User: The target is mini-ribonuclease 3 from Bacillota, and the binder is an antibody Fv.

Target sequence: MEVDSKLSNTTALAYIGDAVYELYVREYVMERGGVRVDRINRMAISFVKADAQALAARGLMEDFLTEEELRLLKRARNHTRTSKPRGSTPIDYKLATGLEALVGYLYLSGNKERCDEVIARAIRLIEEGRE

Starting design: VH: QVQLVQSGAEVKKPGSSVKVSCKASGYTFTRSTISWVRQAPGQGLEYLGYIRVKRGRTNYNEKFKGRVTITADKSTSTAYMELSSLRSEDTAVYYCARERNQTAYFSAFDVWGQGTMVTVSS VL: DVVMTQSPLSLPVTLGQPASISCRSSQSARFTPDLILLNWFQQRPGQSPRRLIYKASNLSSGVPDRFSGSGSGTDFTLKISRVEAEDVGVYYCMQNLDYPYTFGQGTKLEIK

In silico complex, binder last:
Amino acid sequence: MEVDSKLSNTTALAYIGDAVYELYVREYVMERGGVRVDRINRMAISFVKADAQALAARGLMEDFLTEEELRLLKRARNHTRTSKPRGSTPIDYKLATGLEALVGYLYLSGNKERCDEVIARAIRLIEEGRE
Amino acid sequence: QVQLVQSGAEVKKPGSSVKVSCKASGYTFTRSTISWVRQAPGQGLEYLGYIRVKRGRTNYNEKFKGRVTITADKSTSTAYMELSSLRSEDTAVYYCARERNQTAYFSAFDVWGQGTMVTVSS
Amino acid sequence: DVVMTQSPLSLPVTLGQPASISCRSSQSARFTPDLILLNWFQQRPGQSPRRLIYKASNLSSGVPDRFSGSGSGTDFTLKISRVEAEDVGVYYCMQNLDYPYTFGQGTKLEIK
Repeated sequence: MEVDSKLSNTTALAYIGDAVYELYVREYVMERGGVRVDRINRMAISFVKADAQALAARGLMEDFLTEEELRLLKRARNHTRTSKPRGSTPIDYKLATGLEALVGYLYLSGNKERCDEVIARAIRLIEEGRE
Repeated sequence: QVQLVQSGAEVKKPGSSVKVSCKASGYTFTRSTISWVRQAPGQGLEYLGYIRVKRGRTNYNEKFKGRVTITADKSTSTAYMELSSLRSEDTAVYYCARERNQTAYFSAFDVWGQGTMVTVSS
Repeated sequence: DVVMTQSPLSLPVTLGQPASISCRSSQSARFTPDLILLNWFQQRPGQSPRRLIYKASNLSSGVPDRFSGSGSGTDFTLKISRVEAEDVGVYYCMQNLDYPYTFGQGTKLEIK
């Protein structure tokens, strides 16, 4: 396994993880929101925007992740260059990228079941944060 | 061994409160969620609510409308459920059950306490 | 709240014969593509509930393989391939998709 060499490319992991996370979110909202595309789009945006992902990342880091997963998320967060995305803070963007890198890592390493668990927990944490 | 051990049976009068304890051992209490479930004699299972231990987040079944309070003491690895304004209909066995946060989808209610009989009578 | 409906509520079975219990959820128990949040519990007389099945079809540790779970979406089934005397008790399905978690009414399995 060449897992350690792949971990050094956290930008590539986040690139893949962004797509994987959004796919799962879209499937989740379709199961619960029916087939109206404008409603589905609004629901999906509420889970994929950086501040929502940052909230999820904070909750995951608290007590859900293994030590290896936590180290990866923190590395990706710390490696992320600051940009000026609309509607988020620099720390929220870094945390969101950290979550996406973790998702990408689990997906690319074939840990599909754990990938699903992380995404499911993230969605629940975001929903709990709205209450 | 992973265990949840509950306090002993209680007999209460209507209008009073009861507080049931649930002591956890054999695992990391702060990385878990403790839920409470009750069962009236001859009846099914009814969910009361949970506490996610680390930060004390709670969620309560709205059916109980502010009568239930769930707390945790991290220093003693003990969760508590308090039910106030007791009525005869609250006579039931009260169970605690756990879920480990890291394995929530594999560990939901994988361990149950032995149950605590609470009898409410005049 | 998600309503869980079990059928039958009473299930007399001859020893050694199969048994089947149905559970219907008022909304889909599918959380993500491969994560179905449906559980089965057994409660023997005088005991606490014991988890048999999680994620609709996964056997909990220490549960005999004569138990199996199936289903997706809203319709779920618990099967016992050959009923034994120790299987007497009440069986509950539970969804852990939304709070509050909700249980079916229970199915009392008894030996004829």

Where is the site?

Model: It is mostly helical, spanning target Y24 to R32 and K112 to E128, plus a patch around E62, D63 and F64. All structures and binding effects here are computed, not measured. Numbering is sequential along each chain. Binder residues are marked heavy or light, and unmarked residues are the target's.

User: Heavy R57 forms a salt bridge with E128, heavy N101 hydrogen-bonds to D63, and heavy Y105 rests on E117 and A120. How would affinity compare with heavy R57M, N101E and Y105V?

Model: Predicted affinity is lower, so the start remains the current lead. No reliable pose emerges, leaving the cause uncertain.

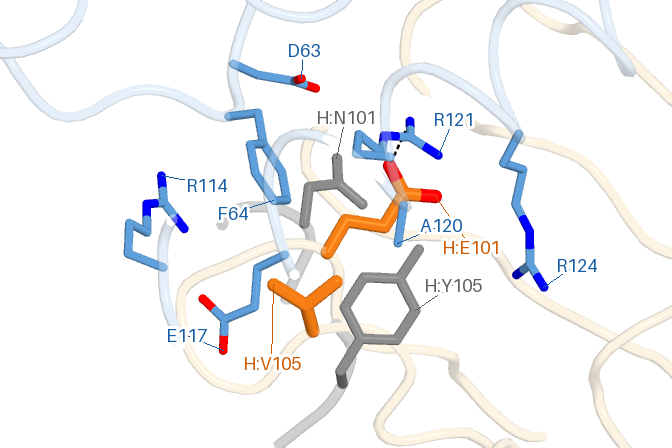
Heavy Y105V and N101E near target D63, E117 and A120, with old side chains gray, new ones orange and target residues blue. Only one of the repeated predictions is pictured each time, with dashes for its possible hydrogen bonds; a bond that most other predictions lack is treated as absent in the text.

User: Heavy R55 forms a salt bridge with E62. Is heavy R55S favourable?

Model: Yes, it is predicted to be favourable and becomes the current lead. Serine only grazes E62. The contacts don't explain the gain, though a small residue may fit more easily here.

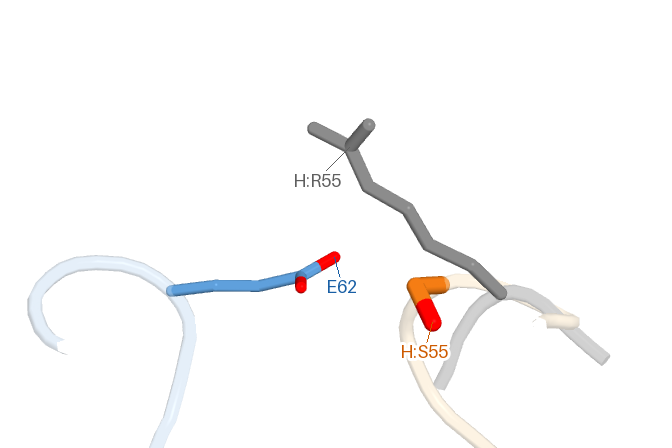
Heavy R55S beside target E62.

User: Light T32 lies against Y24. Does the light T32S variant bind more tightly?

Model: No, predicted binding is far weaker. There is no dependable pose, but threonine's extra methyl may help seat CDR-L1.

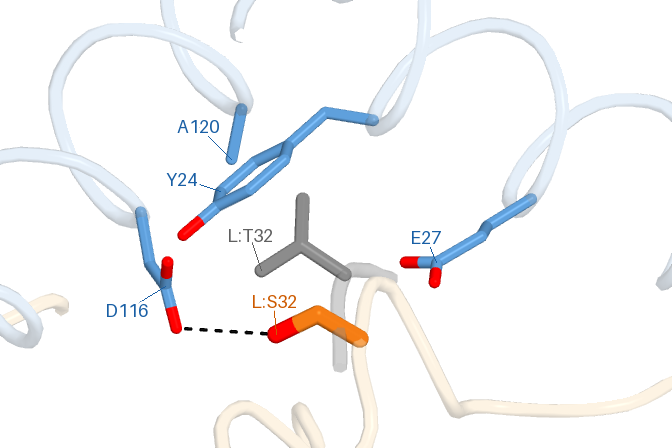
Light T32S near target Y24 and D116.

User: Heavy Y105 touches E117 and A120, light F31 touches Y28, A120 and I123, and light T32 touches Y24. What happens to affinity with heavy Y105D plus light F31R and T32I?

Model: It is expected to fall. The aspartate finds no steady partner, while isoleucine keeps Y24 and adds D116. Arginine pairs with E127 but leaves I123 and approaches positive R124. Charge may suit this nonpolar patch poorly, though no edit is isolated.

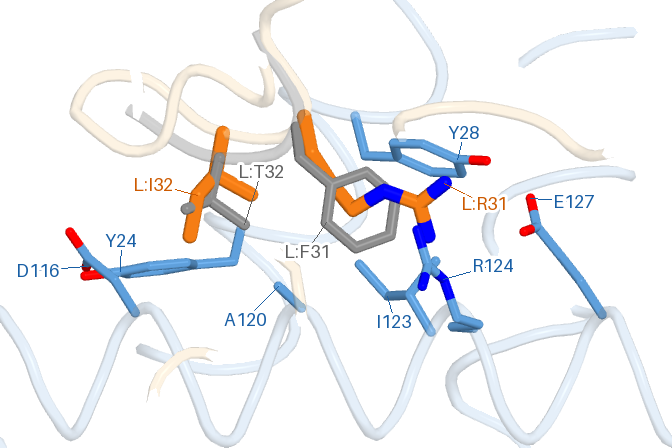
Light F31R and T32I near target Y24, Y28, R124 and E127.

User: Light Y99 leans on R124. Is light Y99R a favourable edit?

Model: Yes, strongly so in the predictions, and it joins the current lead. Arginine still touches R124 despite their like charges and forms a salt bridge with E131, while CDR-L1 gains contacts with D116 and I119. The acidic surroundings plausibly suit it better than tyrosine.

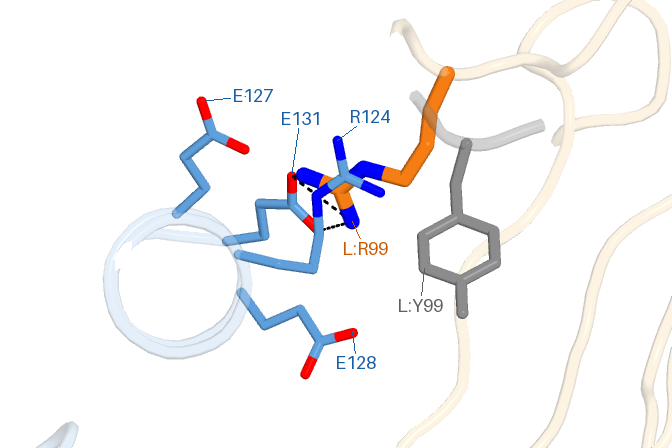
Light Y99R near target R124 and E131.

User: Light F31 now nestles among Y28, I119, A120 and I123. Does light F31M tighten binding?

Model: No, modelled binding is weaker. Methionine loses I119, and heavy Y105 loses its packing against E117 and A120. A rigid ring probably fills this patch better.

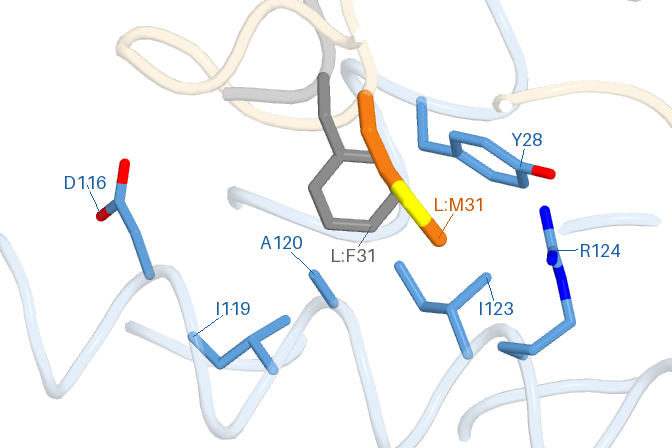
Light F31M among target Y28, I119, A120 and I123.

User: Heavy Q102 touches F64, T66 and R114, light F31 fills that same patch, and light L97 makes a backbone hydrogen bond to R124. How would heavy Q102F with light F31M and L97Y compare?

Model: Computed affinity is far lower. Phenylalanine keeps only T66, methionine again loses I119, and tyrosine keeps the backbone bond while adding R32. The lost contacts may all contribute.

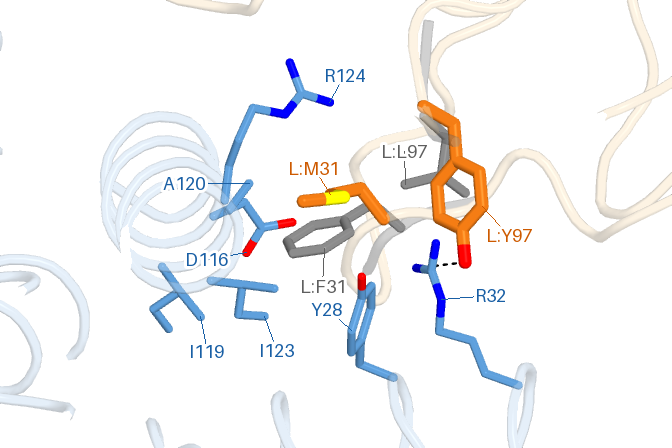
Light F31M and L97Y near target Y28, R32, I119 and R124.

User: Heavy N101 hydrogen-bonds to D63, light S28 brushes E31, and light L35 rests on D116. Would heavy N101V with light S28K and L35R help?

Model: No, the combination is predicted to be highly unfavourable. Valine's side chain cannot hydrogen-bond, but without a trustworthy pose the cause stays open.

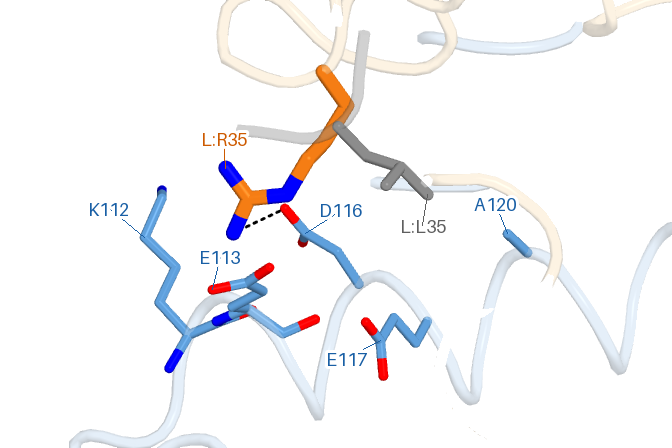
Light L35R near target K112 and D116.

User: Heavy S55 hardly reaches E62. Does the heavy S55N variant bind more tightly?

Model: No, it is predicted to bind much more weakly. Asparagine hydrogen-bonds to E62, but the salt bridge from heavy E99 to R121 disappears, as does some CDR-L1 packing. Since arginine also trails serine, engaging E62 from here may disturb the wider fit.

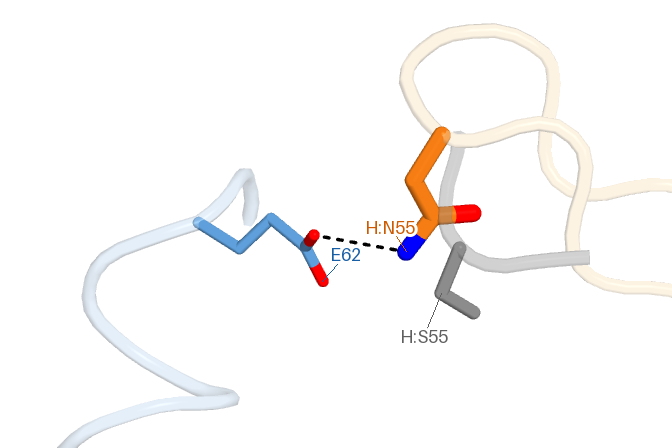
Heavy S55N beside target E62.

User: Heavy R31 touches D63, while light D98 and R99 pair with target R32 and E131 respectively. Imagine heavy R31D with light D98L and R99L. How does affinity compare?

Model: Predicted affinity is roughly unchanged, and the current lead stays. The aspartate has no stable contact, light L98 skims Y28 and R32, and light L99 rests on R124. Both salt bridges seem dispensable here, although a new one between heavy R57 and E62 may compensate.

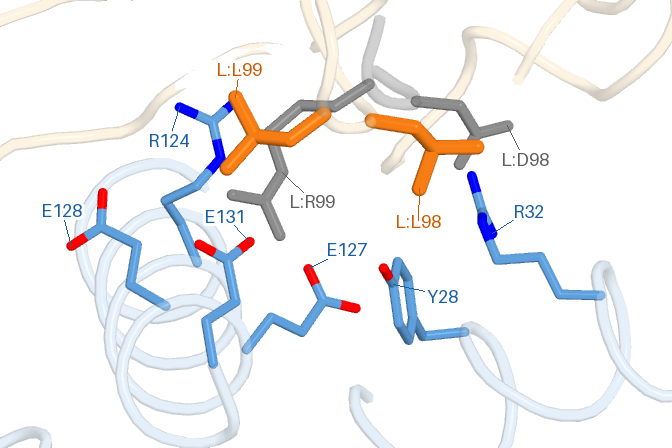
Light R99L and D98L near target R32, R124 and E131.

User: Heavy K54 hydrogen-bonds to the E62 backbone and heavy N101 to D63, while light D98 pairs with R32. Are heavy K54H and N101Y with light D98E favourable?

Model: No, they are computed to be very unfavourable. Glutamate retains the R32 pairing, but both new rings make contact without those hydrogen bonds. Tyrosine also reaches R121, which loses its salt bridge to heavy E99. These polar losses may outweigh the added packing.

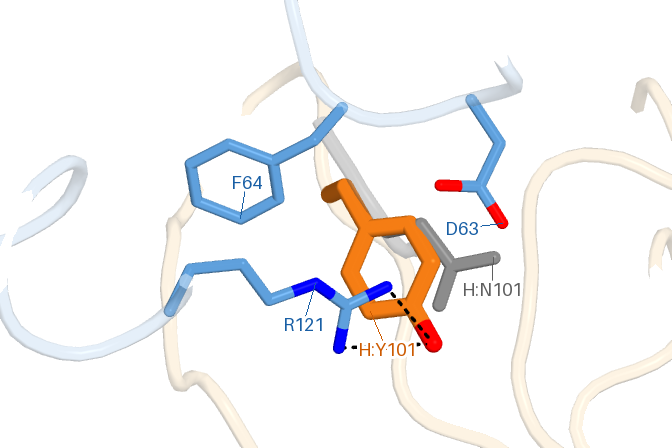
Heavy N101Y near target D63, F64 and R121.

User: Heavy Y105 contacts E117, A120 and R121, light F31 occupies the Y28 patch, and light Y101 hydrogen-bonds to R124. Does heavy Y105P with light F31M and Y101F bind more tightly?

Model: Yes, predicted binding is tighter, and all three enter the current lead. Proline meets F64 and E117, both new light residues touch R124, and heavy F106 gains A120 and R121. Light F31M alone is unfavourable, so the other edits probably supply the gain.

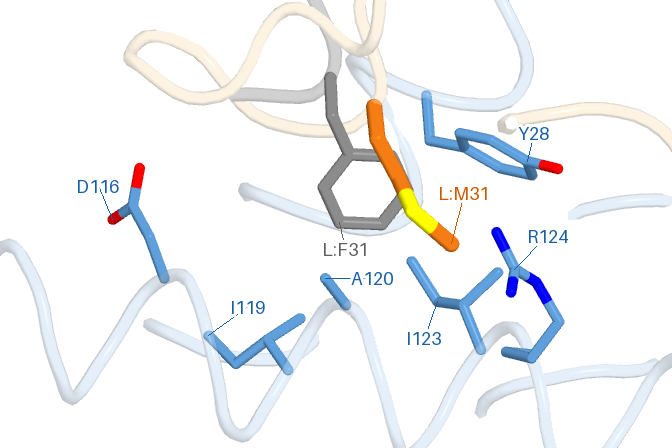
Light F31M near target Y28, I123 and R124.

User: Heavy Y50 hydrogen-bonds to E128. Where would heavy Y50R leave affinity?

Model: Far lower, according to the prediction. Arginine pairs with E128 but sits near R124, which loses its contact with light F101. Repulsion probably costs more than the salt bridge returns.

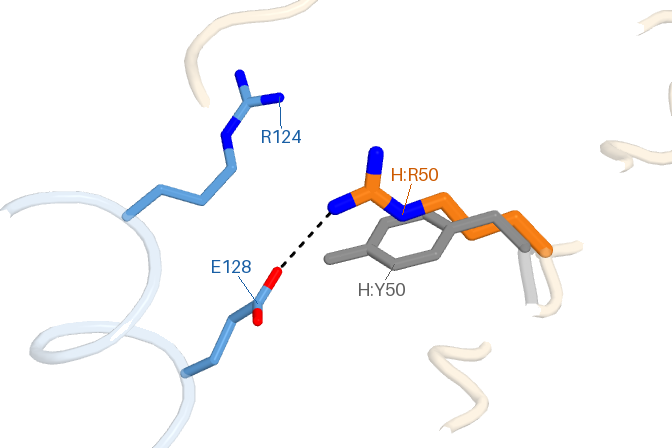
Heavy Y50R near target R124 and E128.

User: Heavy F106 lies against A120 and R121. Is heavy F106W beneficial?

Model: No, it is modelled as unfavourable. Tryptophan trades those contacts for packing and a hydrogen bond at E117, suggesting that the larger ring doesn't fit the same spot.

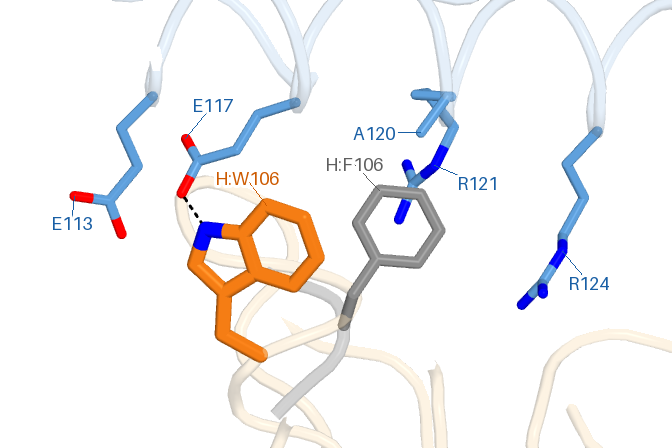
Heavy F106W near target E117, A120 and R121.

User: Heavy R52 pairs with E128, light D34 pairs with K112, and light L37 grazes R124. Is binding tighter with heavy R52N plus light D34S and L37I?

Model: No, it is expected to be far weaker. Asparagine hydrogen-bonds to D63 and serine to D116, while isoleucine stays marginal. Both salt bridges go, along with the R124 contacts of light L97 and F101, and any of these losses could matter.

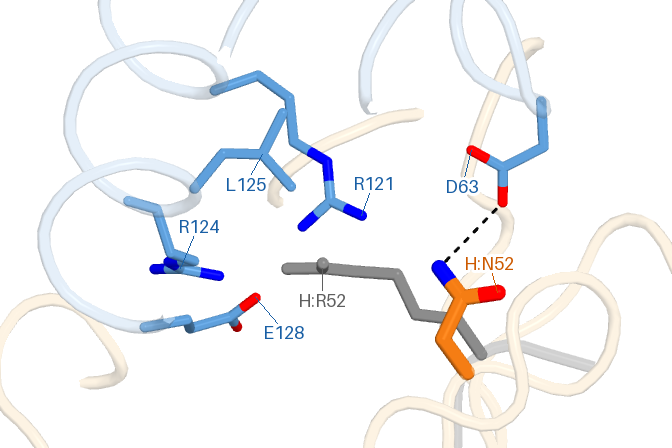
Heavy R52N near target D63 and E128.

User: Heavy R52 pairs with E128 close to R121 and R124, light M31 covers the Y28 patch, and light D98 pairs with R32. How would heavy R52Y with light M31F and D98L compare?

Model: Predicted affinity is higher, making this the current lead. Tyrosine touches L125 and hydrogen-bonds to E128, phenylalanine adds Y24, D116 and I119, and leucine lies against R32. Less repulsion and fuller packing probably both help.

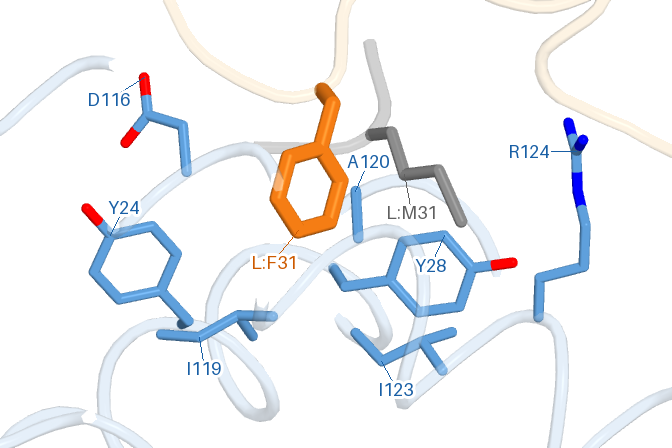
Light M31F among target Y24, Y28, D116 and I119.

User: Which variant is best overall?

Model: That one, which is predicted to bind far better than the start. It carries heavy R52Y, R55S and Y105P with light D98L, Y99R and Y101F.

Final design: VH: QVQLVQSGAEVKKPGSSVKVSCKASGYTFTRSTISWVRQAPGQGLEYLGYIYVKSGRTNYNEKFKGRVTITADKSTSTAYMELSSLRSEDTAVYYCARERNQTAPFSAFDVWGQGTMVTVSS VL: DVVMTQSPLSLPVTLGQPASISCRSSQSARFTPDLILLNWFQQRPGQSPRRLIYKASNLSSGVPDRFSGSGSGTDFTLKISRVEAEDVGVYYCMQNLLRPFTFGQGTKLEIK

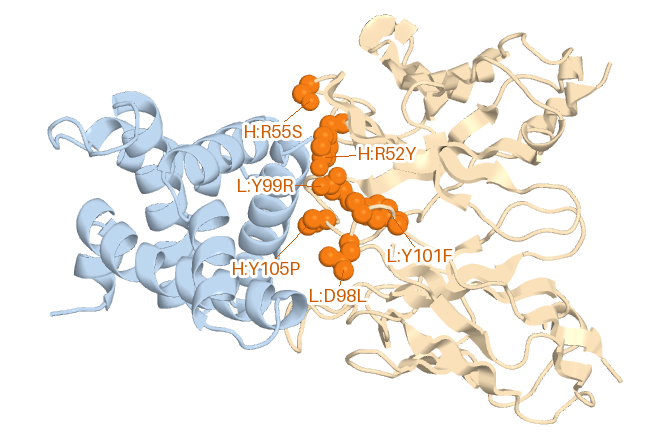
The final complex, with the target pale blue, the binder pale orange and side chains that differ from the start as orange spheres.

User: What does this target want from a binder?

Model: The predictions favour close packing against its helices: phenylalanine at light 31 among Y28, I119 and I123, threonine at light 32 against Y24, and phenylalanine at heavy 106 over A120 and R121. They also favour tyrosine at heavy 50 for E128, a small serine at heavy 55, and arginine over tyrosine at light 99.

With less certainty, because the edits come in groups, they favour tyrosine at heavy 52, proline at heavy 105, phenylalanine at light 101, and amide side chains at heavy 101 and 102 along the D63 loop.

They disfavour extra bulk at heavy 55 or 106, trimming light 32 to serine, and positive charge at heavy 50. A new hydrogen bond or salt bridge can come with weaker predicted binding when neighbouring contacts are lost.